A tryptophan, with its broad two-ring side chain, is the most distinctive residue in a largely polar patch on a DUF4468 domain-containing protein from Flavobacterium. That protein was the target for a 69-residue, three-helix minibinder.

The target sequence: MKKYLLFLVFITLNSFAQNHHFKAERKEVFWQMAFKTSETDVPNLIDKNHTKITVNKEDNTGKGASLNCDCKGGGWYFEQSFDLSFSIELSEGKYQVTVYNIIFDGESEDNNNNRLENYVLRLGQNVFHPTEKNLKNLMCLETYFIKLFKTPAAESTEW

The starting binder: QMTFEEMEEFFLEFLSEYLAEAAADSPDAEDAKQDVENQLQLYESMNEDQRQEYLQMMAEEMNEFFEQQ

Here is the predicted structure of the unmutated complex.
């Protein structure tokens, strides 16, 4: 009897937590941020910014492999290295990066279910866990993504 | 305060109830099955310390709710 009540409560709870630039759609987590820049070859600059990042110049998509954000105190999964996919959308005087398929490298290469959304979303919902630990983890990860994708002359669109 | 065994029992019962609720709403049943399979596979890949931390995170949300009651 009490267990059904707990299940219903989890389904109906709304998150009031700020998730920075992380979003969830169709039970998948992505990170999306825009930057203003006068630079003319953003994909090449991003490609050169980190040895573990590769950009496909034909479609401005890319991958990162075996990245480590050094997010201590957030939980054991944030201490693992991870892979990601991203895309770069260019427009006049700015670019937008969308990061998706964030997968932590477990002890086995077959651990394809070690996805960020399985740790940060409520099961079956586009709702982030509102715990302080989860919000802190997302902040640390966003700070790391900004270091990866902010080109030298770029400015974020938010102060 | 819940023990590890109590937290694990609640977690497994939560997954079972999630499946049962989705089965009553048949358009979501296959998606719910995949969600549970993914979560169980993830949990089974964890060692004991990782499971303790994971279950503690889930229990933290429940404790906040009950404290507000």
């Amino acid at each position: 009897m009490k267990k059904y009540l707990l299940f219903l409560v989890f389904i109906t709870l709304n998150s009031f937590a700020q998730n920075h630039h992380f979003k969830a759609e169709r039970k998948e987590v992505f990170w999306q941020m825009a930057f203003k820049t006068s630079e003319t070859d953003v994909p090449n600059l991003i490609d050169k910014n980190h040895t573990k990042i590769t950009v496909n110049k034909e479609d401005n998509t890319g991958k990162g492999a075996s990245l480590n954000c050094d997010c201590k105190g957030g939980g054991w999964y944030f201490e693992q290295s991870f892979d990601l996919s991203f895309s770069i959308e260019l427009s006049e005087g700015k670019y937008q990066v969308t990061v998706y398929n964030i997968i932590f490298d477990g002890e086995s290469e077959d651990n394809n279910n070690n996805r960020l959304e399985n740790y940060v979303l409520r099961l079956g919902q586009n709702v982030f866990h509102p715990t302080e630990k989860n919000l802190k983890n997302l902040m640390c990860l966003e700070t790391y993504f900004i270091k990866l994708f902010k080109t030298p002359a770029a400015e974020s669109t938010e102060w | 305060q819940m023990t590890f065994e109590e937290m694990e029992e609640f977690f497994l019962e939560f997954l079972s109830e999630y499946l049962a609720e989705a089965a009553a709403d048949s358009p979501d049943a296959e998606d719910a099955k995949q969600d549970v399979e993914n979560q169980l596979q993830l949990y089974e890949s964890m060692n004991e310390d990782q499971r303790q931390e994971y279950l503690q995170m889930m229990a933290e949300e429940m404790n906040e709710f009950f404290e507000q009651q």

Every structure and binding verdict here came from a prediction, and none was measured. Each candidate was made by editing the parent sequence, meaning the best binder up to that point. The first parent could not be placed on the target with any confidence.

## Candidate 1: positions 9 and 61

For E to K at position 9 and E to M at position 61, the predicted binding verdict was unfavorable. The edits reversed a charge on the binder's first helix and removed one from its third. Neither version had a reliable placement, so contacts could not explain the decline.

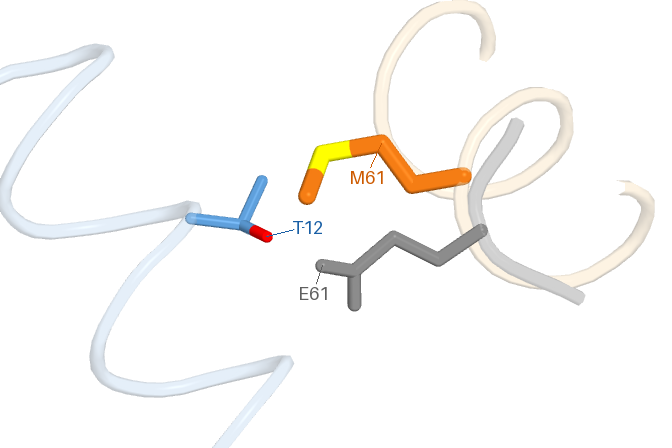
E to M at position 61 near target T12, with the old binder laid onto the new pose, the old side chain in gray, the new one in orange and the target in blue. Each close-up shows one of several predicted models, with close polar atoms joined by dashes; some don't hold up in repeat predictions, and the text doesn't count them.

## Candidate 2: positions 14 and 66

Under F to Q at position 14 and F to L at position 66, predicted affinity held about steady. The first and third helices each gave up an aromatic ring, but the binder still found no definite place on the target. The starting sequence remained the parent.

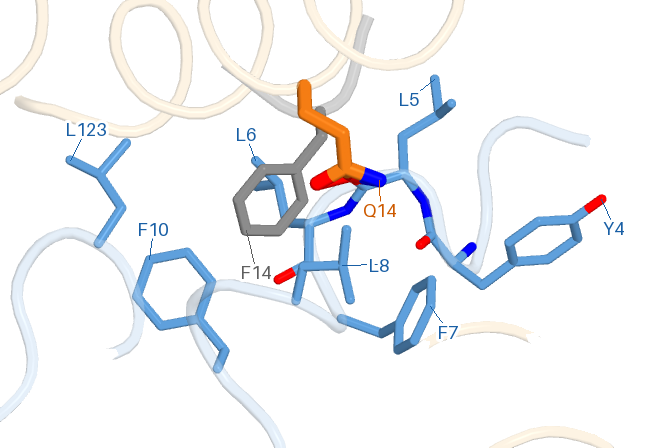
F to Q at position 14, with target residues including F7, F10 and L123.

## Candidate 3: positions 42 and 50

Built into the parent sequence, L to V at position 42 and Q to H at position 50 tightened predicted binding. The binder now had a credible placement. Its V42, on the second helix, rested against target N113 and N118. Its H50, on the third, lay against target W76 and E107 and hydrogen-bonded to the glutamate.

Histidine offers both a flat ring and a hydrogen-bond donor, which plausibly suited those neighbors. The edits arrived together, so neither could claim sole credit, and both were carried forward.

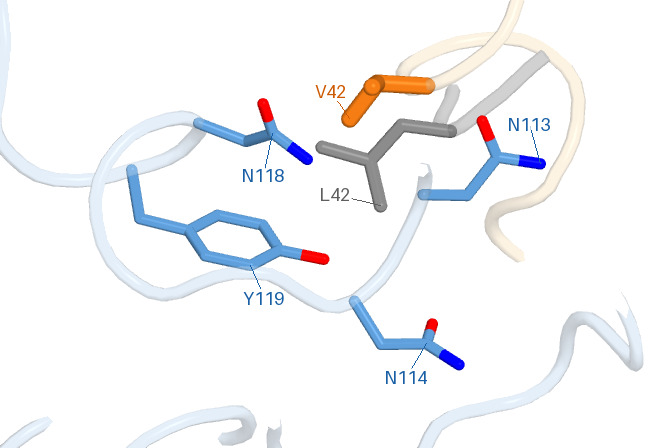
L to V at position 42, with target N113, N114, N118 and Y119.

## Candidate 4: position 57

Versus the parent sequence, M to D at position 57 was predicted to bind better. On the binder's third helix, methionine had only grazed target Y77 and Y119. Aspartate instead met target K133 and formed a salt bridge. Trading an underused hydrophobic side chain for a complementary charge probably explained the gain, and the edit was kept.

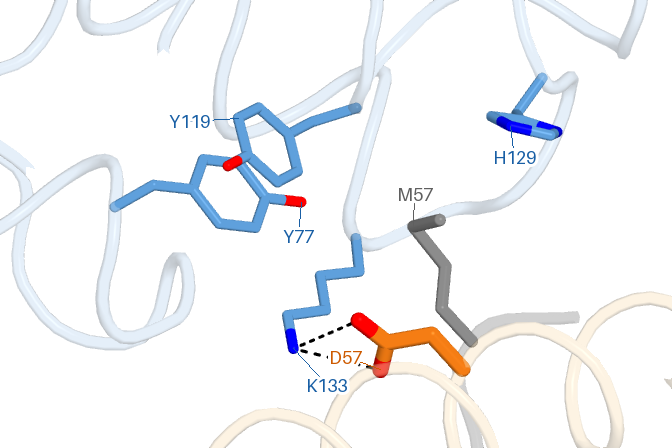
M to D at position 57, with target Y77, Y119, H129 and K133.

## Candidate 5: positions 18, 29, 38 and 39

Modelling suggested that Y to H at position 18, A to V at position 29, N to H at position 38 and Q to L at position 39 together left affinity higher than before. Binder positions 18 and 39 touched target L123 before and after, though leucine at 39 offered it a more hydrophobic partner. Position 29 had no lasting contact in either form. Position 38, previously unengaged on the second helix, now leaned on target N112 and hydrogen-bonded to N118.

The binder also shifted. Its E61 gained contact with target R122 and a hydrogen bond to the L123 backbone, while its E64 formed a salt bridge with R122. Binder F14, Q41 and S45 lost their respective links to target F7, D110 and N113. The gain could not be assigned to one edit, and all four entered the parent sequence.

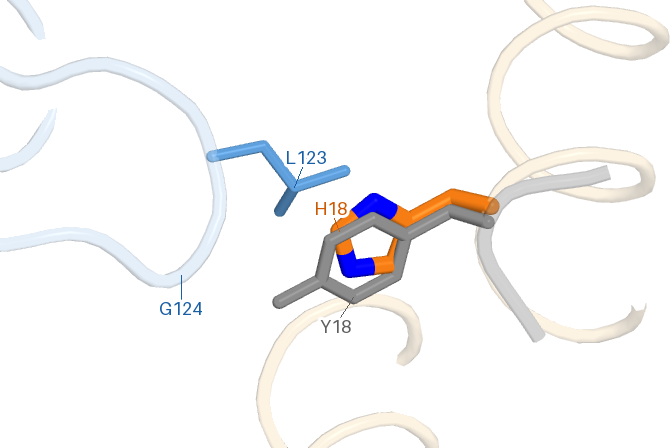
Y to H at position 18, with target L123 and G124.

## Candidate 6: positions 46 and 67

M to L at position 46 with E to A at position 67 was predicted to reduce affinity sharply. Position 46, in a binder loop, stayed against target W76, and position 67 had no stable contact either way. Elsewhere, binder E61 lost its hydrogen bond to the target L123 backbone and replaced binder E64 as the salt-bridge partner of target R122. New contacts also appeared with target Y119 and P130. This mixed exchange did not clearly explain so large a drop, and the pair was discarded.

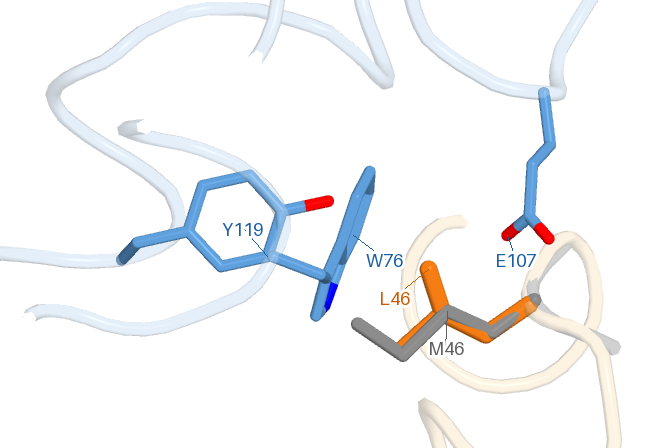
M to L at position 46, with target W76, E107 and Y119.

## Candidate 7: positions 18 and 53

For H to M at position 18 and E to Y at position 53, the computed verdict was strongly unfavorable. The binder no longer had a dependable placement. In the parent, its H18 had touched target L123, while its E53 had nestled against target G75 and W76 and made a salt bridge with K133. Bulky, neutral tyrosine could not supply that charge pair, a plausible cause, although the edit at 18 may have contributed.

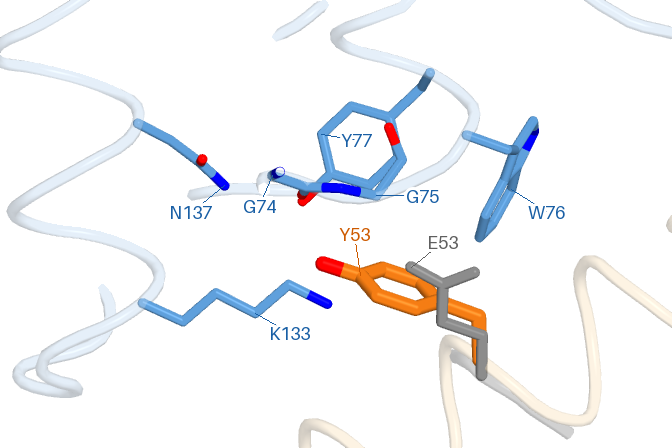
E to Y at position 53, laid onto the parent's pose, with target residues including G75, W76 and K133.

## Candidate 8: positions 24 and 50

Under A to R at position 24 and H to Q at position 50, predicted affinity went down. Position 24 had no steady partner before or after. Restoring glutamine at 50 kept contact with target W76 but gave up E107, hydrogen bond included. The binder shifted, its N47 lost a backbone hydrogen bond to E107, and its E61 rearranged its contacts. The weakened hold on E107 suggested that histidine fitted this spot better, and the parent sequence stood.

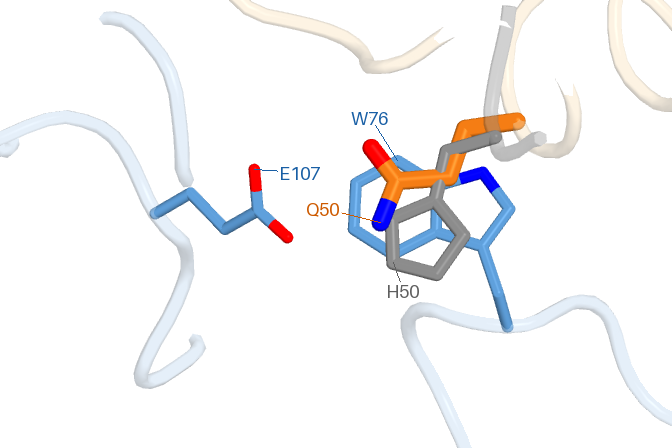
H to Q at position 50, with target W76 and E107.

## Candidate 9: positions 46 and 61

Introduced into the parent sequence, M to N at position 46 and E to L at position 61 greatly loosened predicted binding. No trustworthy arrangement remained. Binder M46 had offered target W76 a nonpolar surface, which asparagine would mimic poorly. Binder E61 had lain against target R122 and H129, hydrogen-bonding to H129 and the L123 backbone, and a leucine side chain cannot make such bonds. Either loss could have mattered.

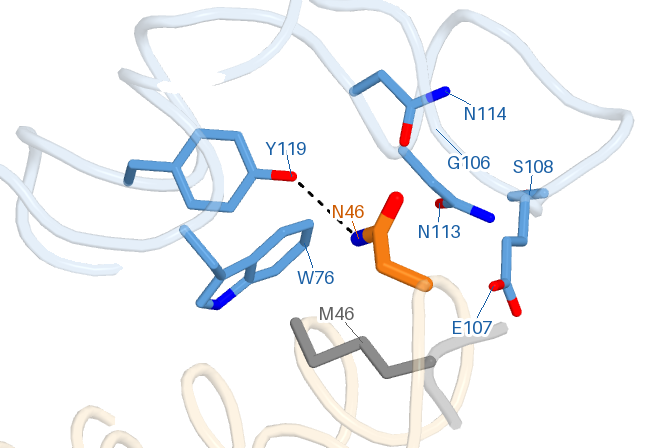
M to N at position 46, with target residues including W76, E107, S108 and Y119.

## Candidate 10: positions 41, 42, 45 and 53

Versus the parent sequence, a candidate with Q to S at position 41, V to Q at position 42, S to N at position 45 and E to V at position 53 was predicted to bind far worse. Its placement became uncertain. Along the parent's second helix, Q41 had skimmed target N113, V42 had fitted against N113 and N118, and S45 had met S108. Valine at 53 also removed a charge facing target K133, but the effects could not be separated.

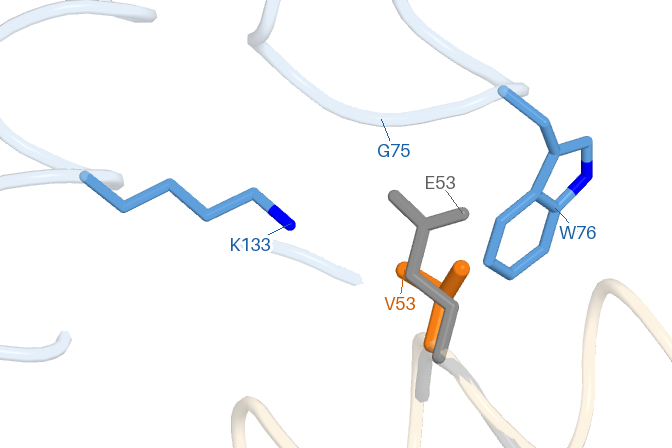
E to V at position 53, laid onto the parent's pose, with target G75, W76 and K133.

## Candidate 11: positions 38, 47, 54 and 61

Modelling suggested that H to L at position 38, N to R at position 47, Y to H at position 54 and E to W at position 61 left affinity far lower than before. The binder lost its defined seat. Its Y54 had only brushed target N118, but H38, N47 and E61 had all made hydrogen bonds, to target N118, E107 and the L123 and H129 pair respectively. Disturbing those polar links together probably cost too much.

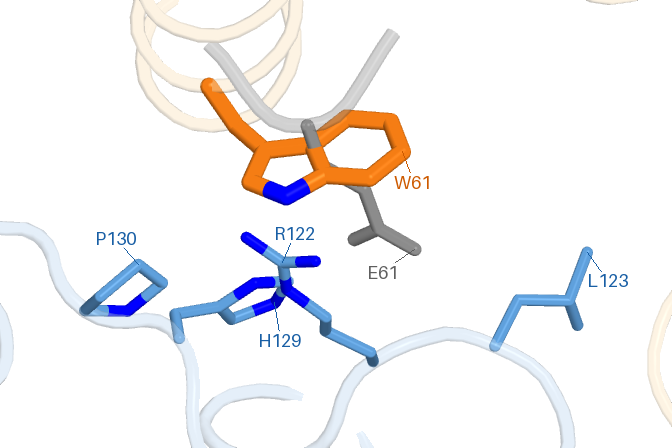
E to W at position 61, laid onto the parent's pose, with target R122, L123, H129 and P130.

## Candidate 12: positions 36 and 61

V to E at position 36 with E to V at position 61 was predicted to reduce affinity steeply. No convincing complex emerged. The first edit put a charge where the binder's second helix had lightly touched the target's hydrophobic L123. The second replaced a hydrogen-bonding glutamate with a short nonpolar side chain. Both were plausible mismatches for this target loop.

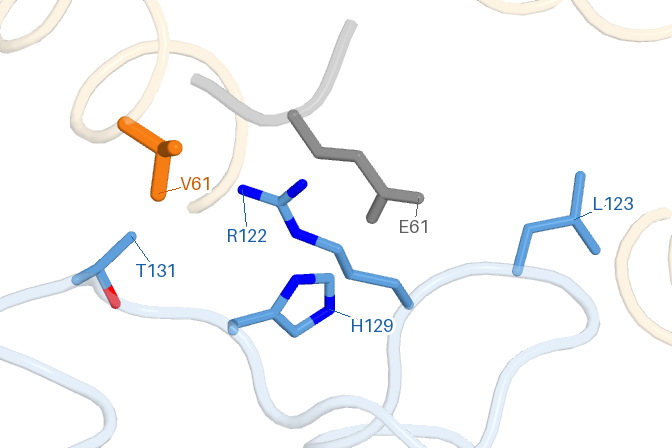
E to V at position 61, laid onto the parent's pose, with target R122, L123, H129 and T131.

## Candidate 13: positions 53 and 54

For E to I at position 53 and Y to F at position 54, the predicted verdict was heavily unfavorable. The binder could not be reliably positioned. Position 54, only marginally in touch with target N118, lost just a hydroxyl, whereas position 53 lost the carboxylate that had paired with target K133. Given candidates 7 and 10, the missing glutamate seemed the likelier cause.

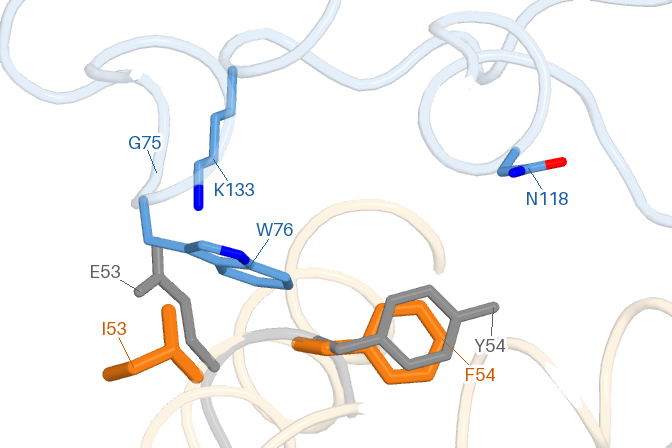
E to I at position 53 and Y to F at position 54, laid onto the parent's pose, with target G75, W76, N118 and K133.

## Candidate 14: positions 38 and 54

Under H to L at position 38 and Y to Q at position 54, predicted affinity fell a long way. No clear binding arrangement survived. Leucine could not reproduce the hydrogen bond from binder H38 to target N118, and may have been a poor neighbor for target N112. Glutamine also removed the aromatic ring at 54, so the blame remained unresolved.

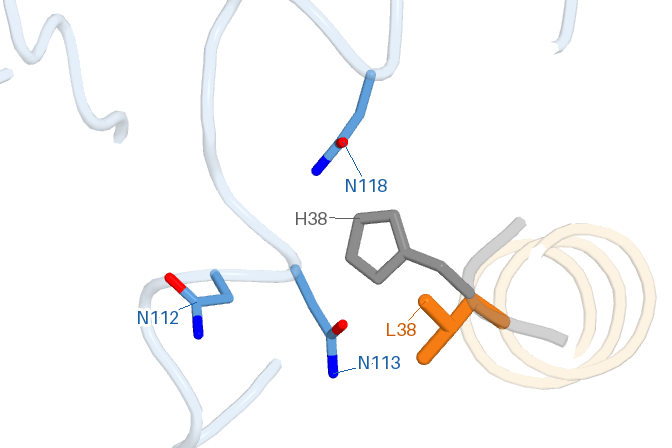
H to L at position 38, laid onto the parent's pose, with target N112, N113 and N118.

## Candidate 15: positions 14, 31, 60 and 61

Built into the parent sequence, F to Y at position 14, D to P at position 31, E to Q at position 60 and E to R at position 61 severely loosened predicted binding. The placement was again unreliable. Binder F14 had rested on target L123, while D31 and E60 had only glancing contact with target K27 and T131. Arginine at 61 may have repelled target R122, and proline may have strained the binder's second helix.

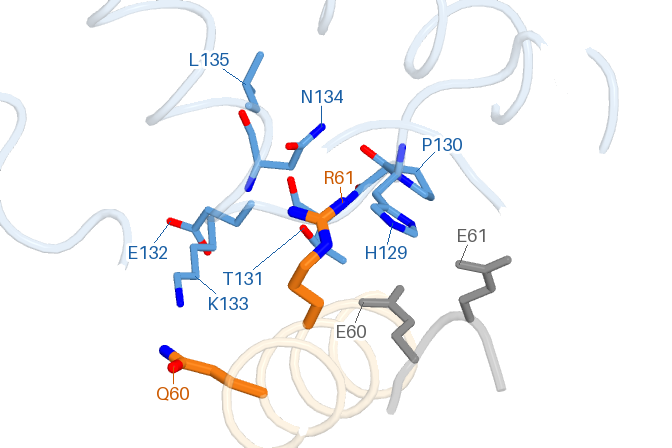
E to R at position 61 and E to Q at position 60, laid onto the parent's pose, with target residues including H129, P130, T131 and K133.

## Candidate 16: positions 46 and 54

Versus the parent sequence, still candidate 5, M to L at position 46 with Y to F at position 54 was predicted to bind better. Binder L46 kept the contact with target W76, and F54 settled against target Y119, where tyrosine had merely grazed N118. Binder E61 lost its hydrogen bond to target H129.

Shedding the hydroxyl may have let the ring find an aromatic partner, though neither edit was tested alone. Each had appeared in a much poorer candidate, which pointed suspicion at their earlier companions, the edits at 67 and 53. Both were carried forward.

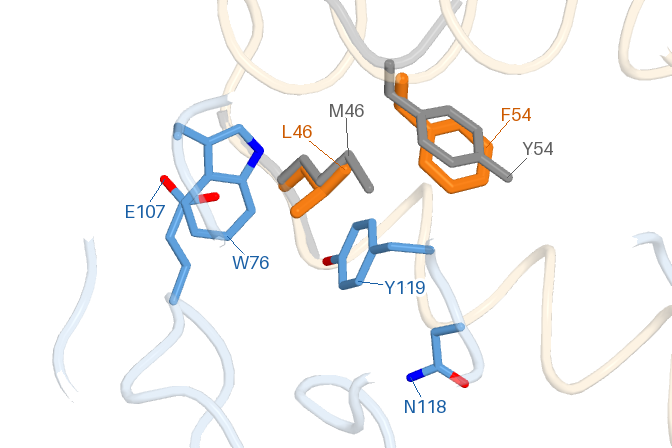
M to L at position 46 and Y to F at position 54, with target W76, E107, N118 and Y119.

## Candidate 17: position 41

Modelling suggested that Q to N at position 41 left affinity about where it was. Both amides, on the binder's second helix, only skimmed target N113, so shortening the side chain apparently changed little. The edit was not kept.

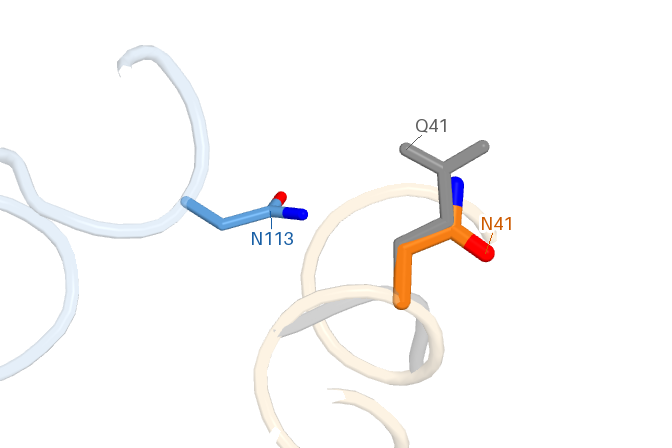
Q to N at position 41, with target N113.

## What the predictions favored

Candidate 16 was the best overall, with a confidently modelled interface and far better predicted binding than the start.

Its sequence: QMTFEEMEEFFLEFLSEHLAEAAADSPDVEDAKQDVEHLLQVYESLNEDHRQEFLQDMAEEMNEFFEQQ

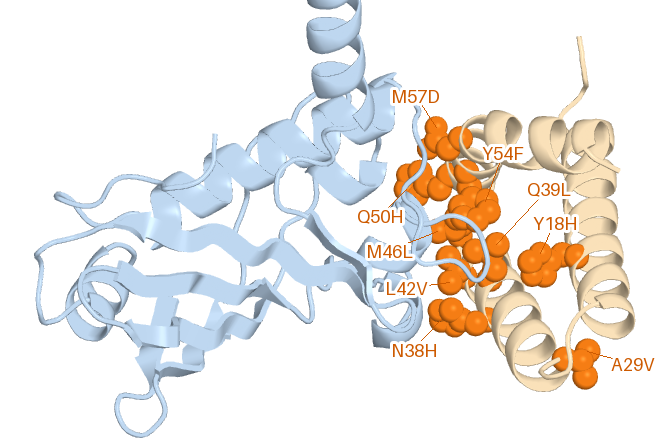
The whole final complex, with the target in pale blue, the binder in pale orange and side chains that differ from the start as orange spheres.

The predictions favored acidic binder side chains opposite the target's positive charges. Binder E53 and D57 formed salt bridges with target K133, E60 and E64 with R122, and D35 with K27. Binder E61 lay against target R122 and H129 and hydrogen-bonded to the L123 backbone. Only the aspartate at 57 had its benefit isolated by a single edit.

Polar parts of the site were best matched by hydrogen-bonding partners: binder H38 for target N112 and N118, and binder N47 and H50 for target E107, with H50 also touching W76. Close-fitting, mostly nonpolar side chains completed the interface. Binder L46 met target W76, F54 met Y119, the compact V42 met N113 and N118, and F14, H18 and L39 gathered around L123.

The changes to avoid all came from combined edits, so they remained inferences. Candidates fared worse with leucine at 38, glutamine at 50 or asparagine at 46. The most consistent warning concerned the binder's glutamates at 53 and 61: every candidate that replaced either with a hydrophobic, aromatic or positive side chain was predicted to bind worse.